# Mutating a minibinder against a Bifidobacterium protein

The target is a chitin-binding type-3 domain-containing protein from Bifidobacterium. Its site is mostly helical and mixes aromatic and aliphatic side chains with arginines and other polar residues.

Target sequence: MFTGFLKDGVVVLSDDGYPIVESAKPEVPPYCKATPSYRMVGGQIIQSWAITPELGRNEAFEHYLTSQILSLDDDRALRYVALFPVWDSNGTEYKTGDRCTYEMVMYRCLADHASQPDCNPKDKPDYWQKVVKA

Starting minibinder, 92 residues: SEEEEEEFLAGYSPEEVEEAKAQIDFLIEELKKMSEARMRALIAFLLELYEEAVASGKLSSNAPIILFLLRQLAKKHGIKPPSEEEEEEEEQ

Modelled complex:
């Protein structure tokens, strides 16, 4: 068993110190890291782990939230229109079922296609259907 | 308040609290990069997500801590949970 002292969150090993209780490193999700932290609890130095996003934090955060947002049913999605992608006119590939926004209105793609500047969702009902509450 | 936060957090291990605070700190940094409309929508969405998770009992042990901290963040920005907004509309 290792022993040490805890100062400002840093462990210094020492035979005269407190017992250090290690814990197993948790399974780490993609784009994240596990960082050990230490606290004095009842005369022991207790190790714990914090899971935080790593690879350009924004990307890891976006991957997680994007999955949750894109899985919303239409009634819930309509409450969070600002979280959905804005329709992009510059050759973005859209697939049947994709949802996006145009002028803060949500649309669902009806047929696979690439976007074009003169083909916004409001004006192209063959490709886009306005999402409405059930 | 600091007293309410200290009393609430005293019921959880330091590991659970640290993990939850780290997630909220990360969220706060991401919110600074967003438009106000997107920020407000994201906070409201996360509140709904965590309220459902706590009610279902299917999330990690720190989910109630995250929900508590999210509610404080929402108050700081003047954001009402979606459930409160729906109740107010029905009462009218």
């Amino acid at each position: 068993m290792f022993t040490g002292f805890l100062k400002d969150g840093v462990v210094v090993l020492s035979d005269d110190g407190y017992p250090i209780v290690e814990s197993a490193k948790p399974e780490v999700p993609p784009y994240c890291k596990a960082t050990p932290s230490y606290r004095m609890v009842g005369g022991q130095i207790i190790q714990s782990w914090a899971i935080t996003p790593e690879l350009g934090r924004n990307e890891a955060f976006e991957h997680y939230l994007t999955s949750q947002i894109l899985s919303l049913d239409d009634d819930r999605a309509l409450r969070y229109v600002a979280l959905f992608p804005v329709w992009d006119s510059n050759g973005t590939e859209y697939k049947t079922g994709d949802r996006c926004t145009y002028e803060m209105v949500m649309y669902r793609c009806l047929a696979d296609h690439a976007s074009q500047p003169d083909c916004n969702p409001k004006d192209k009902p063959d490709y886009w259907q306005k999402v409405v509450k059930a | 308040s600091e007293e309410e936060e200290e009393e609430f957090l005293a019921g959880y291990s330091p590991e659970e609290v640290e993990e939850a605070k780290a997630q909220i700190d990360f969220l706060i940094e991401e919110l600074k990069k967003m438009s106000e409309a997107r920020m407000r929508a994201l906070i409201a969405f996360l509140l709904e997500l965590y309220e459902e998770a706590v009610a279902s009992g299917k999330l990690s042990s720190n989910a109630p801590i995250i929900l508590f901290l999210l509610r404080q963040l929402a108050k700081k920005h003047g954001i009402k949970p979606p459930s409160e907004e729906e109740e107010e509309e029905e009462e009218q």

All structures and binding effects described here are computed, and none has been tested by experiment.

The starting binder meets the site with helices 2, 3 and 5. Each mutant is made from the best design so far, initially this starting design, and compared with it. Only mutants that rank higher are carried forward. Target residues are labelled as such, and all others belong to the binder.

## Mutant 1

Q: What does Arg38Leu do in helix 3?

A: Predicted affinity falls sharply. Arg38 hydrogen-bonds to the backbone of target Ala82 and Leu83 and rests against the latter, whereas the mutant cannot be placed reliably on the target. Leucine's side chain cannot donate hydrogen bonds, which suggests that these bonds help anchor the binder.

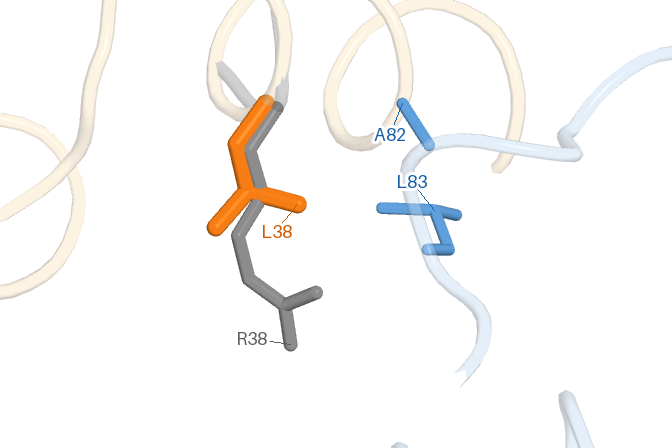
Arg38Leu beside target Ala82 and Leu83, overlaid on the earlier pose, with the old side chain gray, the new one orange and target residues blue. These views use one predicted model apiece and draw its polar contacts as dashes; a bond that most other predictions lack is treated as absent in the text.

## Mutant 2

Q: How does Glu48Val, further along helix 3, fare?

A: It ranks lower. Glu48 forms salt bridges with target Arg76 and Arg79 and a hydrogen bond with target Tyr80, while valine only grazes that tyrosine. A short nonpolar side chain seems poorly suited to this positively charged patch.

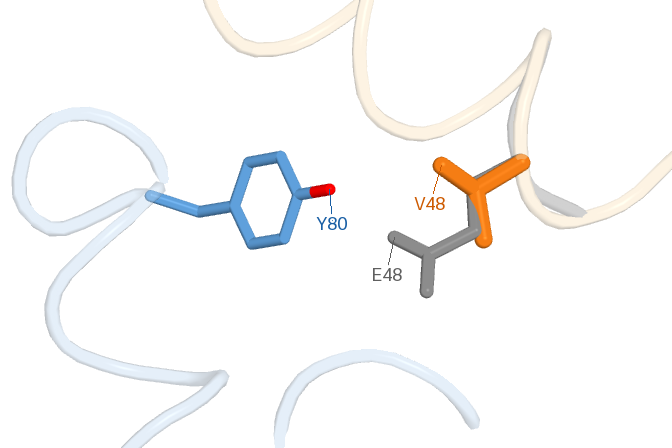
Glu48Val beside target Tyr80.

## Mutant 3

Q: What follows from Pro14Leu/Glu86Ala?

A: Computed binding is about unchanged. Position 14, in helix 2, has no lasting target contact with either residue. In helix 5, alanine removes the salt bridge from Glu86 to target Arg79, so that bridge appears dispensable.

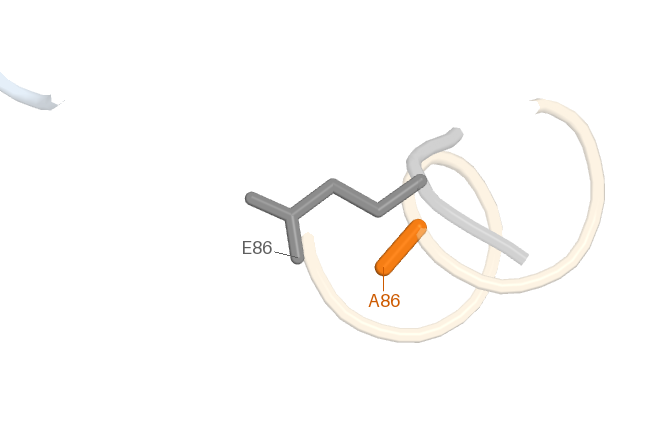
Glu86Ala, with no target residue near enough to draw.

## Mutant 4

Q: How does Phe26Val/Ala41Ser compare?

A: It is expected to be a weaker binder. Phe26, in helix 2, lies against target Arg57 and Phe61, but valine meets target Asn58 instead as the binder shifts. Serine at position 41 keeps alanine's contact with target Leu83. Losing the aromatic ring is a plausible cause, although the two mutations are not separated.

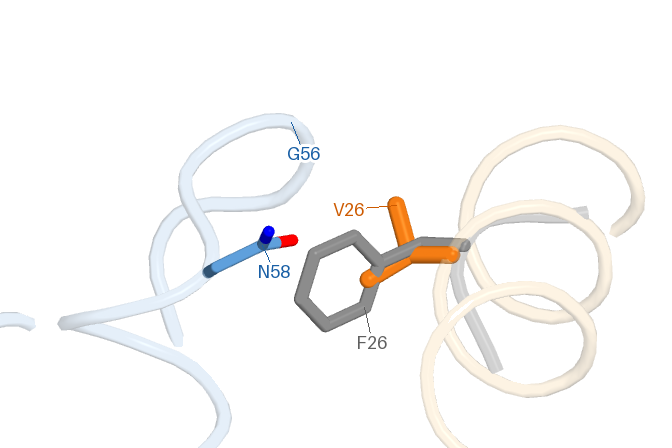
Phe26Val with target Gly56 and Asn58.

## Mutant 5

Q: What is the effect of Leu42Ile in helix 3?

A: Computed binding goes down steeply. Leu42 sits against target Leu65, and with isoleucine no dependable bound arrangement emerges. The two residues are equally large and both hydrophobic, so shape may be the issue: isoleucine branches nearer the backbone, which could disturb the helix or its fit.

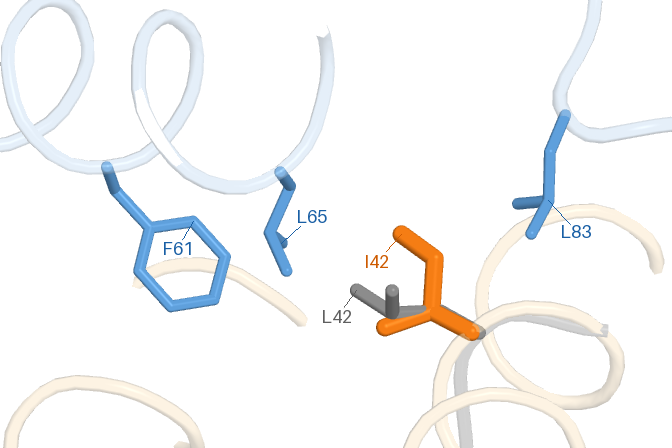
Leu42Ile overlaid on the earlier pose, with target Phe61, Leu65 and Leu83.

## Mutant 6

Q: Where does Glu18Arg/Phe45Gln rank?

A: It ranks far lower. Glu18 has no stable target contact, but Phe45, in helix 3, nestles among target Gln68, Ile69, Leu72, Tyr80 and Leu83. The mutant's placement is uncertain. Polar glutamine in this largely hydrophobic pocket is the likelier cause, though Glu18Arg may contribute.

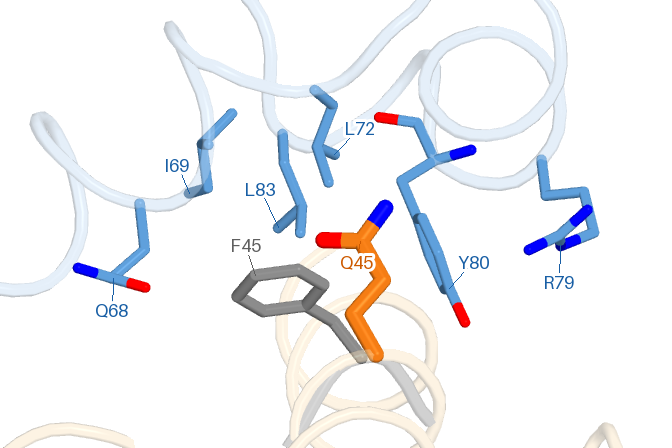
Phe45Gln overlaid on the earlier pose, with target Gln68, Ile69, Leu72, Arg79, Tyr80 and Leu83.

## Mutant 7

Q: What happens with Glu19Leu/Phe26Trp, both in helix 2?

A: Predicted affinity holds about level. Leu19 brushes target Gly56, where glutamate has no regular partner. Trp26 keeps contact with target Phe61 and trades target Arg57 for Asn58, while Leu27 and Glu30 leave target Phe61 as the binder moves. Another aromatic ring seems acceptable at position 26.

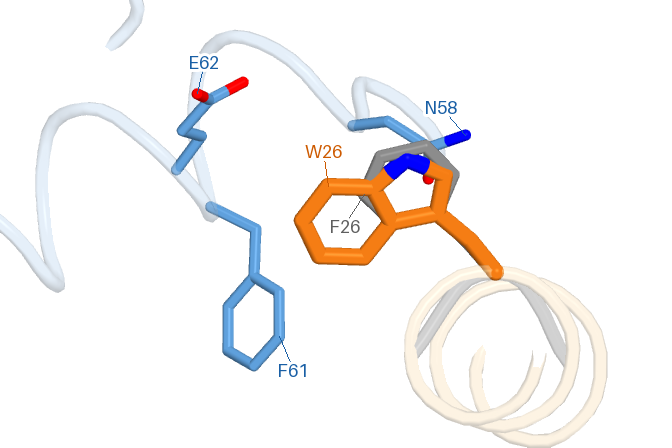
Phe26Trp with target Asn58, Phe61 and Glu62.

## Mutant 8

Q: What does Glu30Thr/Ala41Tyr do?

A: Predicted affinity falls. Thr30 lacks glutamate's contact with target Phe61. Tyr41 reaches target Tyr80 and Ala82 as well as Leu83, but the binder shifts and Arg38 loses its hydrogen bond to the target Leu83 backbone. The bulky ring may displace that anchor, though neither mutation is tested alone.

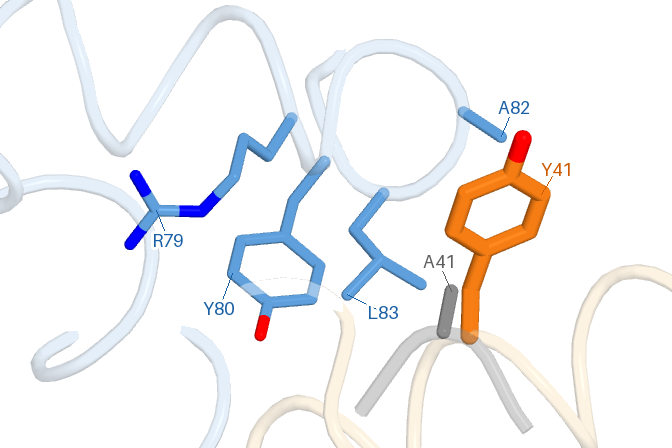
Ala41Tyr with target Arg79, Tyr80, Ala82 and Leu83.

## Mutant 9

Q: How does Arg38Lys/Ala44Ile fare in helix 3?

A: A much weaker binder is expected. Beforehand, Arg38 bonds to the target backbone and Ala44 just skims target Tyr80; afterward, no trustworthy pose is found. Lysine keeps the charge but lacks arginine's flat, multi-donor tip, which may matter here. Crowding by Ile44 is also possible.

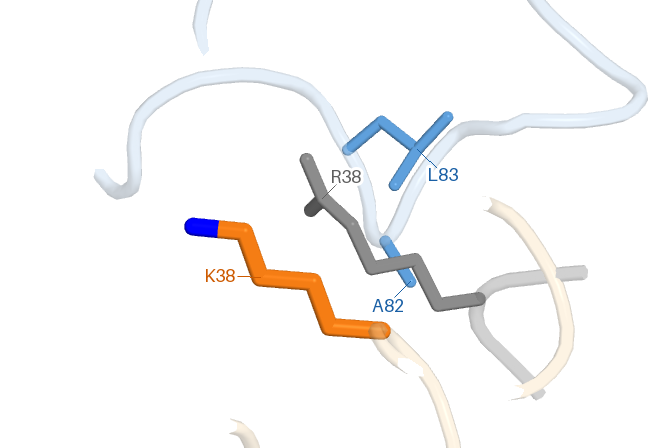
Arg38Lys with target Ala82 and Leu83.

## Mutant 10

Q: What comes of Ala37Glu in helix 3?

A: The rank stays about the same. Alanine lightly touches target Ala82, and glutamate does likewise while also brushing target Met104. The binder shifts and Gln23 gains a hydrogen bond to the target Leu55 backbone, with no evident net benefit. Position 37 appears peripheral.

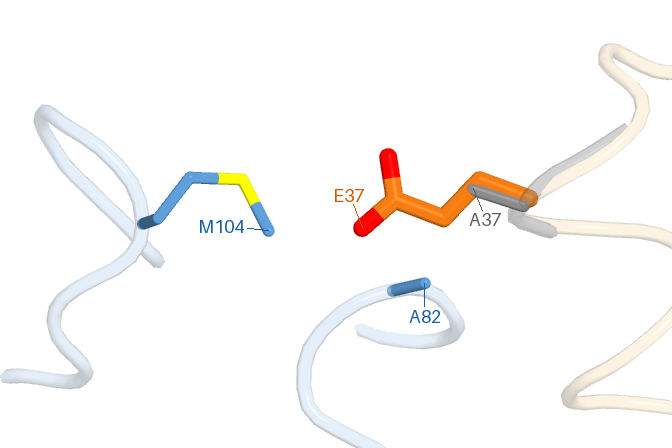
Ala37Glu with target Ala82 and Met104.

## Mutant 11

Q: How does Arg38Ala/Glu48Asp compare?

A: Computed binding drops a long way. The mutant has no reliable pose to inspect. Alanine cannot make the hydrogen bonds of Arg38, and the shorter aspartate may struggle to reach target Arg76, Arg79 and Tyr80. Every mutant lacking Arg38 suffers a large predicted loss, so this one says little about aspartate itself.

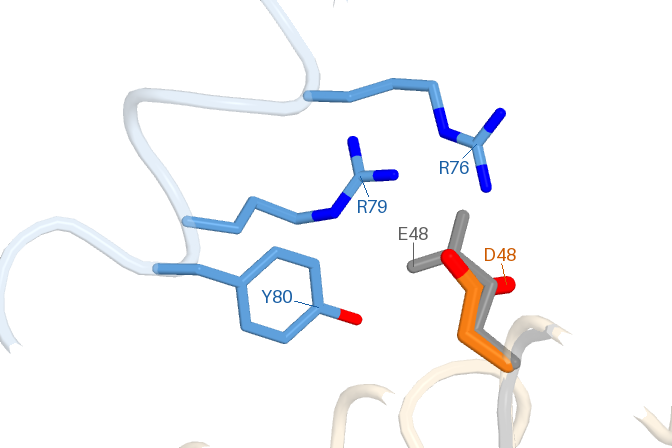
Glu48Asp overlaid on the earlier pose, with target Arg76, Arg79 and Tyr80.

## Mutant 12

Q: What is the effect of Pro82Thr in helix 5?

A: Predicted affinity is essentially unchanged. Proline hardly reaches target Tyr80, whereas threonine hydrogen-bonds to it and leans on target Arg79. In the shifted pose, Leu49 meets target Gln68 and Glu30 leaves target Phe61. The contacts do not explain why the gains bring no advantage.

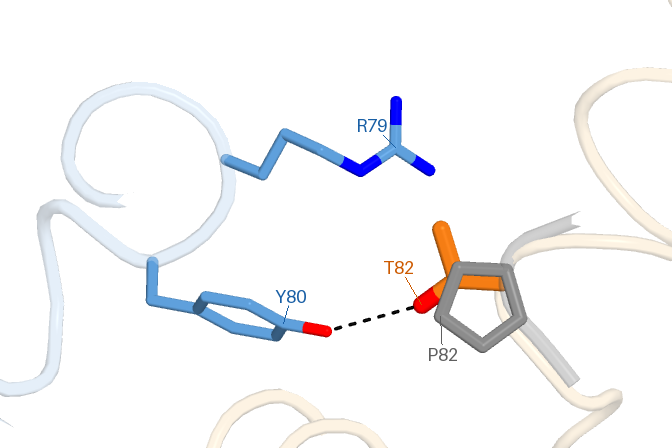
Pro82Thr with target Arg79 and Tyr80.

## Mutant 13

Q: Where does Glu15Ile, in helix 2, rank?

A: It ranks about level with the best design so far. Neither residue engages the target consistently. Glu30 again loses touch with target Phe61, suggesting that this contact is worth little.

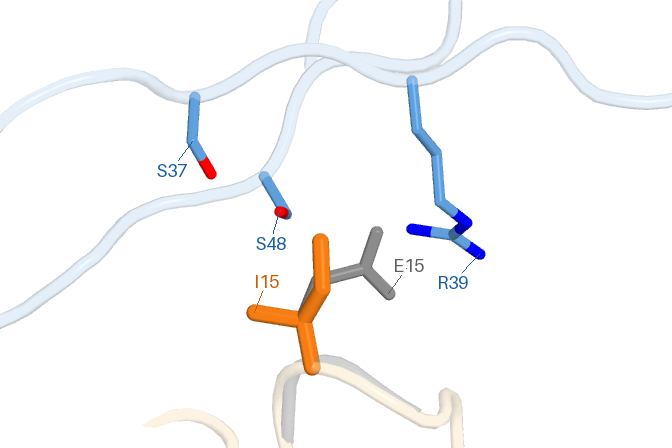
Glu15Ile with target Ser37, Arg39 and Ser48.

## Mutant 14

Q: What follows from Phe26Met/Glu48Lys?

A: Computed binding goes down. Met26 loses the ring's contacts with target Arg57 and Phe61. Lys48 lies against target Tyr80 but gives up glutamate's salt bridges and brings a positive charge near target Arg76. Lost packing and charge repulsion may both contribute, and a new bridge from Glu89 to target Arg79 does not compensate.

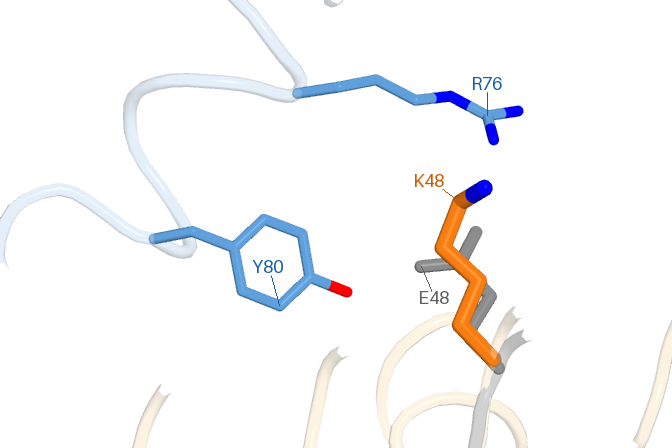
Glu48Lys with target Arg76 and Tyr80.

## Mutant 15

Q: What does Phe45Val do?

A: Predicted affinity falls. Valine retains target Ile69, Tyr80 and Leu83 but no longer reaches target Gln68 or Leu72. The binder shifts, pairing Glu19 with target Arg57 and drawing Leu27 and Glu30 off target Phe61. Valine probably suits the pocket's hydrophobic character while filling too little of it.

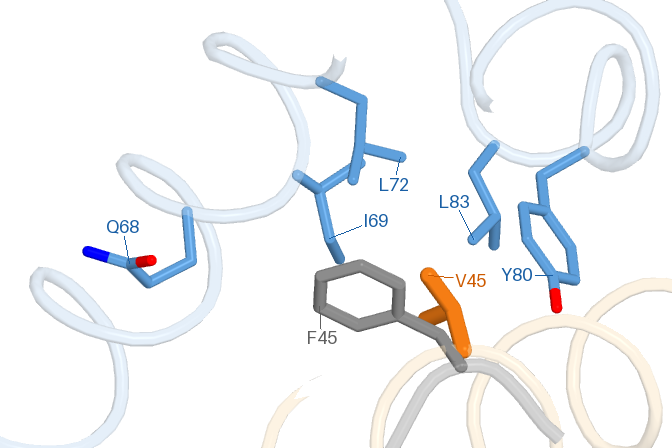
Phe45Val with target Gln68, Ile69, Leu72, Tyr80 and Leu83.

## Mutant 16

Q: How does Glu15Pro/Glu18Asn fare?

A: Computed binding stays roughly where it is. Neither position holds a target contact before or after. Proline often disrupts helices, but it may be tolerated here because it lies early in helix 2.

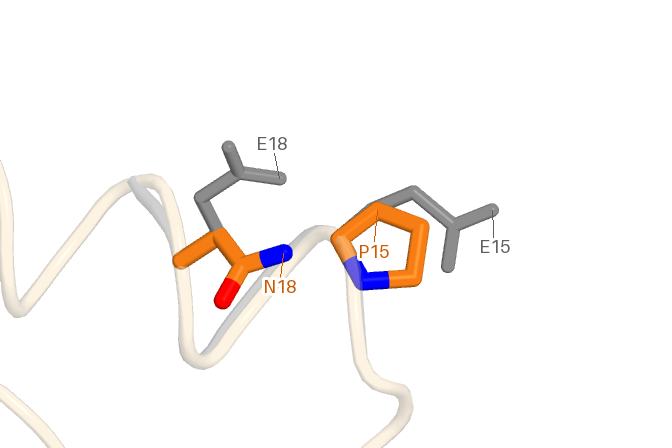
Glu15Pro/Glu18Asn, with no target residue close enough to show.

## Mutant 17

Q: What happens with Glu15Asn/Glu48Gln?

A: The mutant ranks lower. Position 15 still has no steady partner. Gln48 keeps the hydrogen bond to target Tyr80 but loses the salt bridges to target Arg76 and Arg79. Since glutamine is close to glutamate in shape and position 15 tolerates other mutations, the missing negative charge is the probable cause.

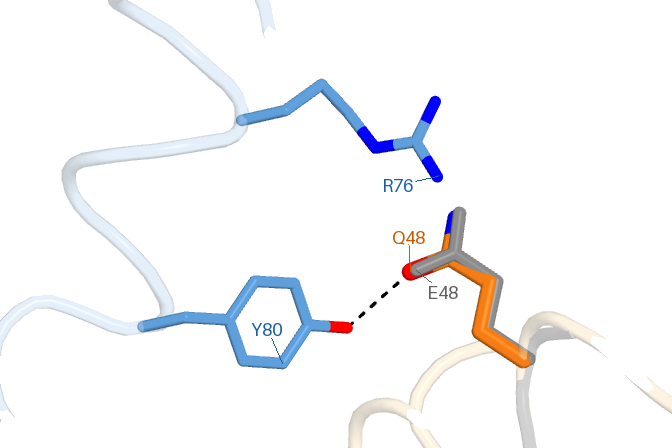
Glu48Gln with target Arg76 and Tyr80.

## Mutant 18

Q: How does Glu30Lys/Pro82Ile compare?

A: Predicted affinity rises, and this becomes the best design so far. Where Glu30 touches target Phe61, Lys30 forms a salt bridge with target Glu62. Ile82 replaces proline's glancing contact with packing against target Arg79 and Tyr80. As the binder shifts, Gln23 meets target Phe61, Phe26 meets target Glu62 and Leu49 meets target Gln68, while Leu27 leaves target Phe61. Both charge pairing and added nonpolar surface could help, but their shares cannot be separated.

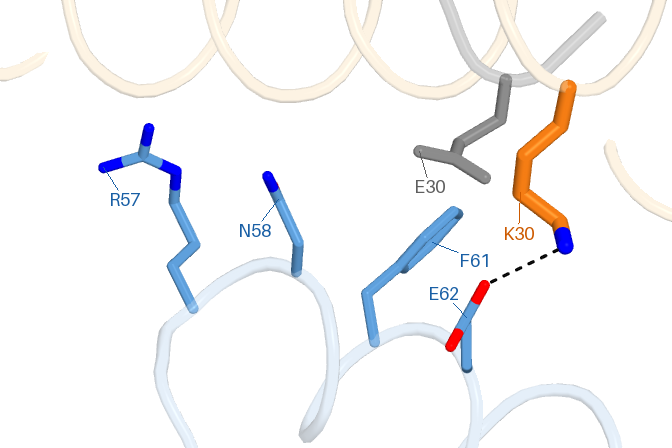
Glu30Lys with target Arg57, Asn58, Phe61 and Glu62.

## Mutant 19

Q: What does Gln23Leu do when added to Glu30Lys/Pro82Ile?

A: The mutant is expected to be a stronger binder and is kept. Gln23, in helix 2, contacts target Phe61, while leucine lies against both that ring and target Arg57. Leu46 also gains contact with target Phe61. A nonpolar side chain probably matches the ring and the arginine's hydrocarbon stem better than an amide does.

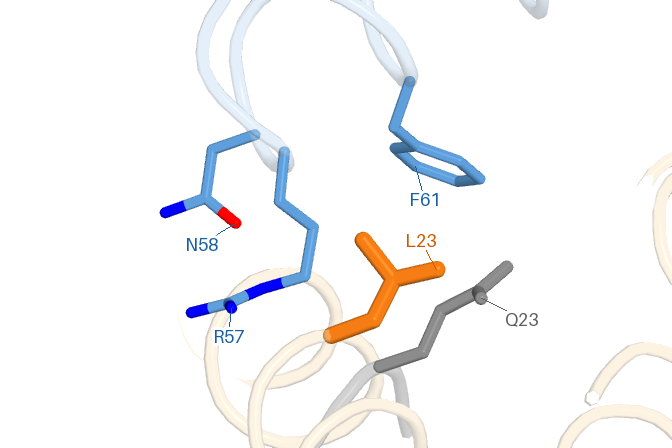
Gln23Leu with target Arg57, Asn58 and Phe61.

## What the target wants from a binder

The best design overall carries Gln23Leu/Glu30Lys/Pro82Ile. It ranks far higher than the start, and its interface is predicted with confidence.

Final sequence: SEEEEEEFLAGYSPEEVEEAKALIDFLIEKLKKMSEARMRALIAFLLELYEEAVASGKLSSNAPIILFLLRQLAKKHGIKPISEEEEEEEEQ

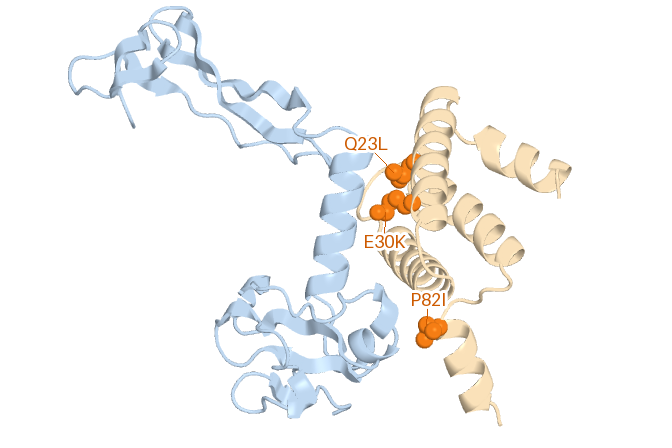
The final complex, with the target pale blue, the binder pale orange and the side chains of Gln23Leu/Glu30Lys/Pro82Ile as orange spheres.

The predictions favor a helix 3 with a hydrophobic center between polar anchors. A large aromatic at position 45 fills the pocket around target Ile69, Leu72, Tyr80 and Leu83, and leucine at 42 covers target Leu65. On one side, arginine at 38 bonds to the backbone of target Ala82. On the other, glutamate at 48 pairs with target Arg76 and Arg79.

On helix 2, they favor leucine at 23 and apparently an aromatic at 26, both against target Phe61. Lysine at 30, facing target Glu62, and isoleucine at 82 in helix 5, against target Arg79 and Tyr80, are favored as a pair. Positions 14, 15, 37 and 86 appear tolerant of the substitutions tried.

The predictions argue against replacing Arg38, putting isoleucine at 42, making position 45 small or polar, and removing or reversing the charge at 48. With less certainty, because the evidence comes from double mutants, they also disfavor losing the ring at 26 and adding bulk at 41.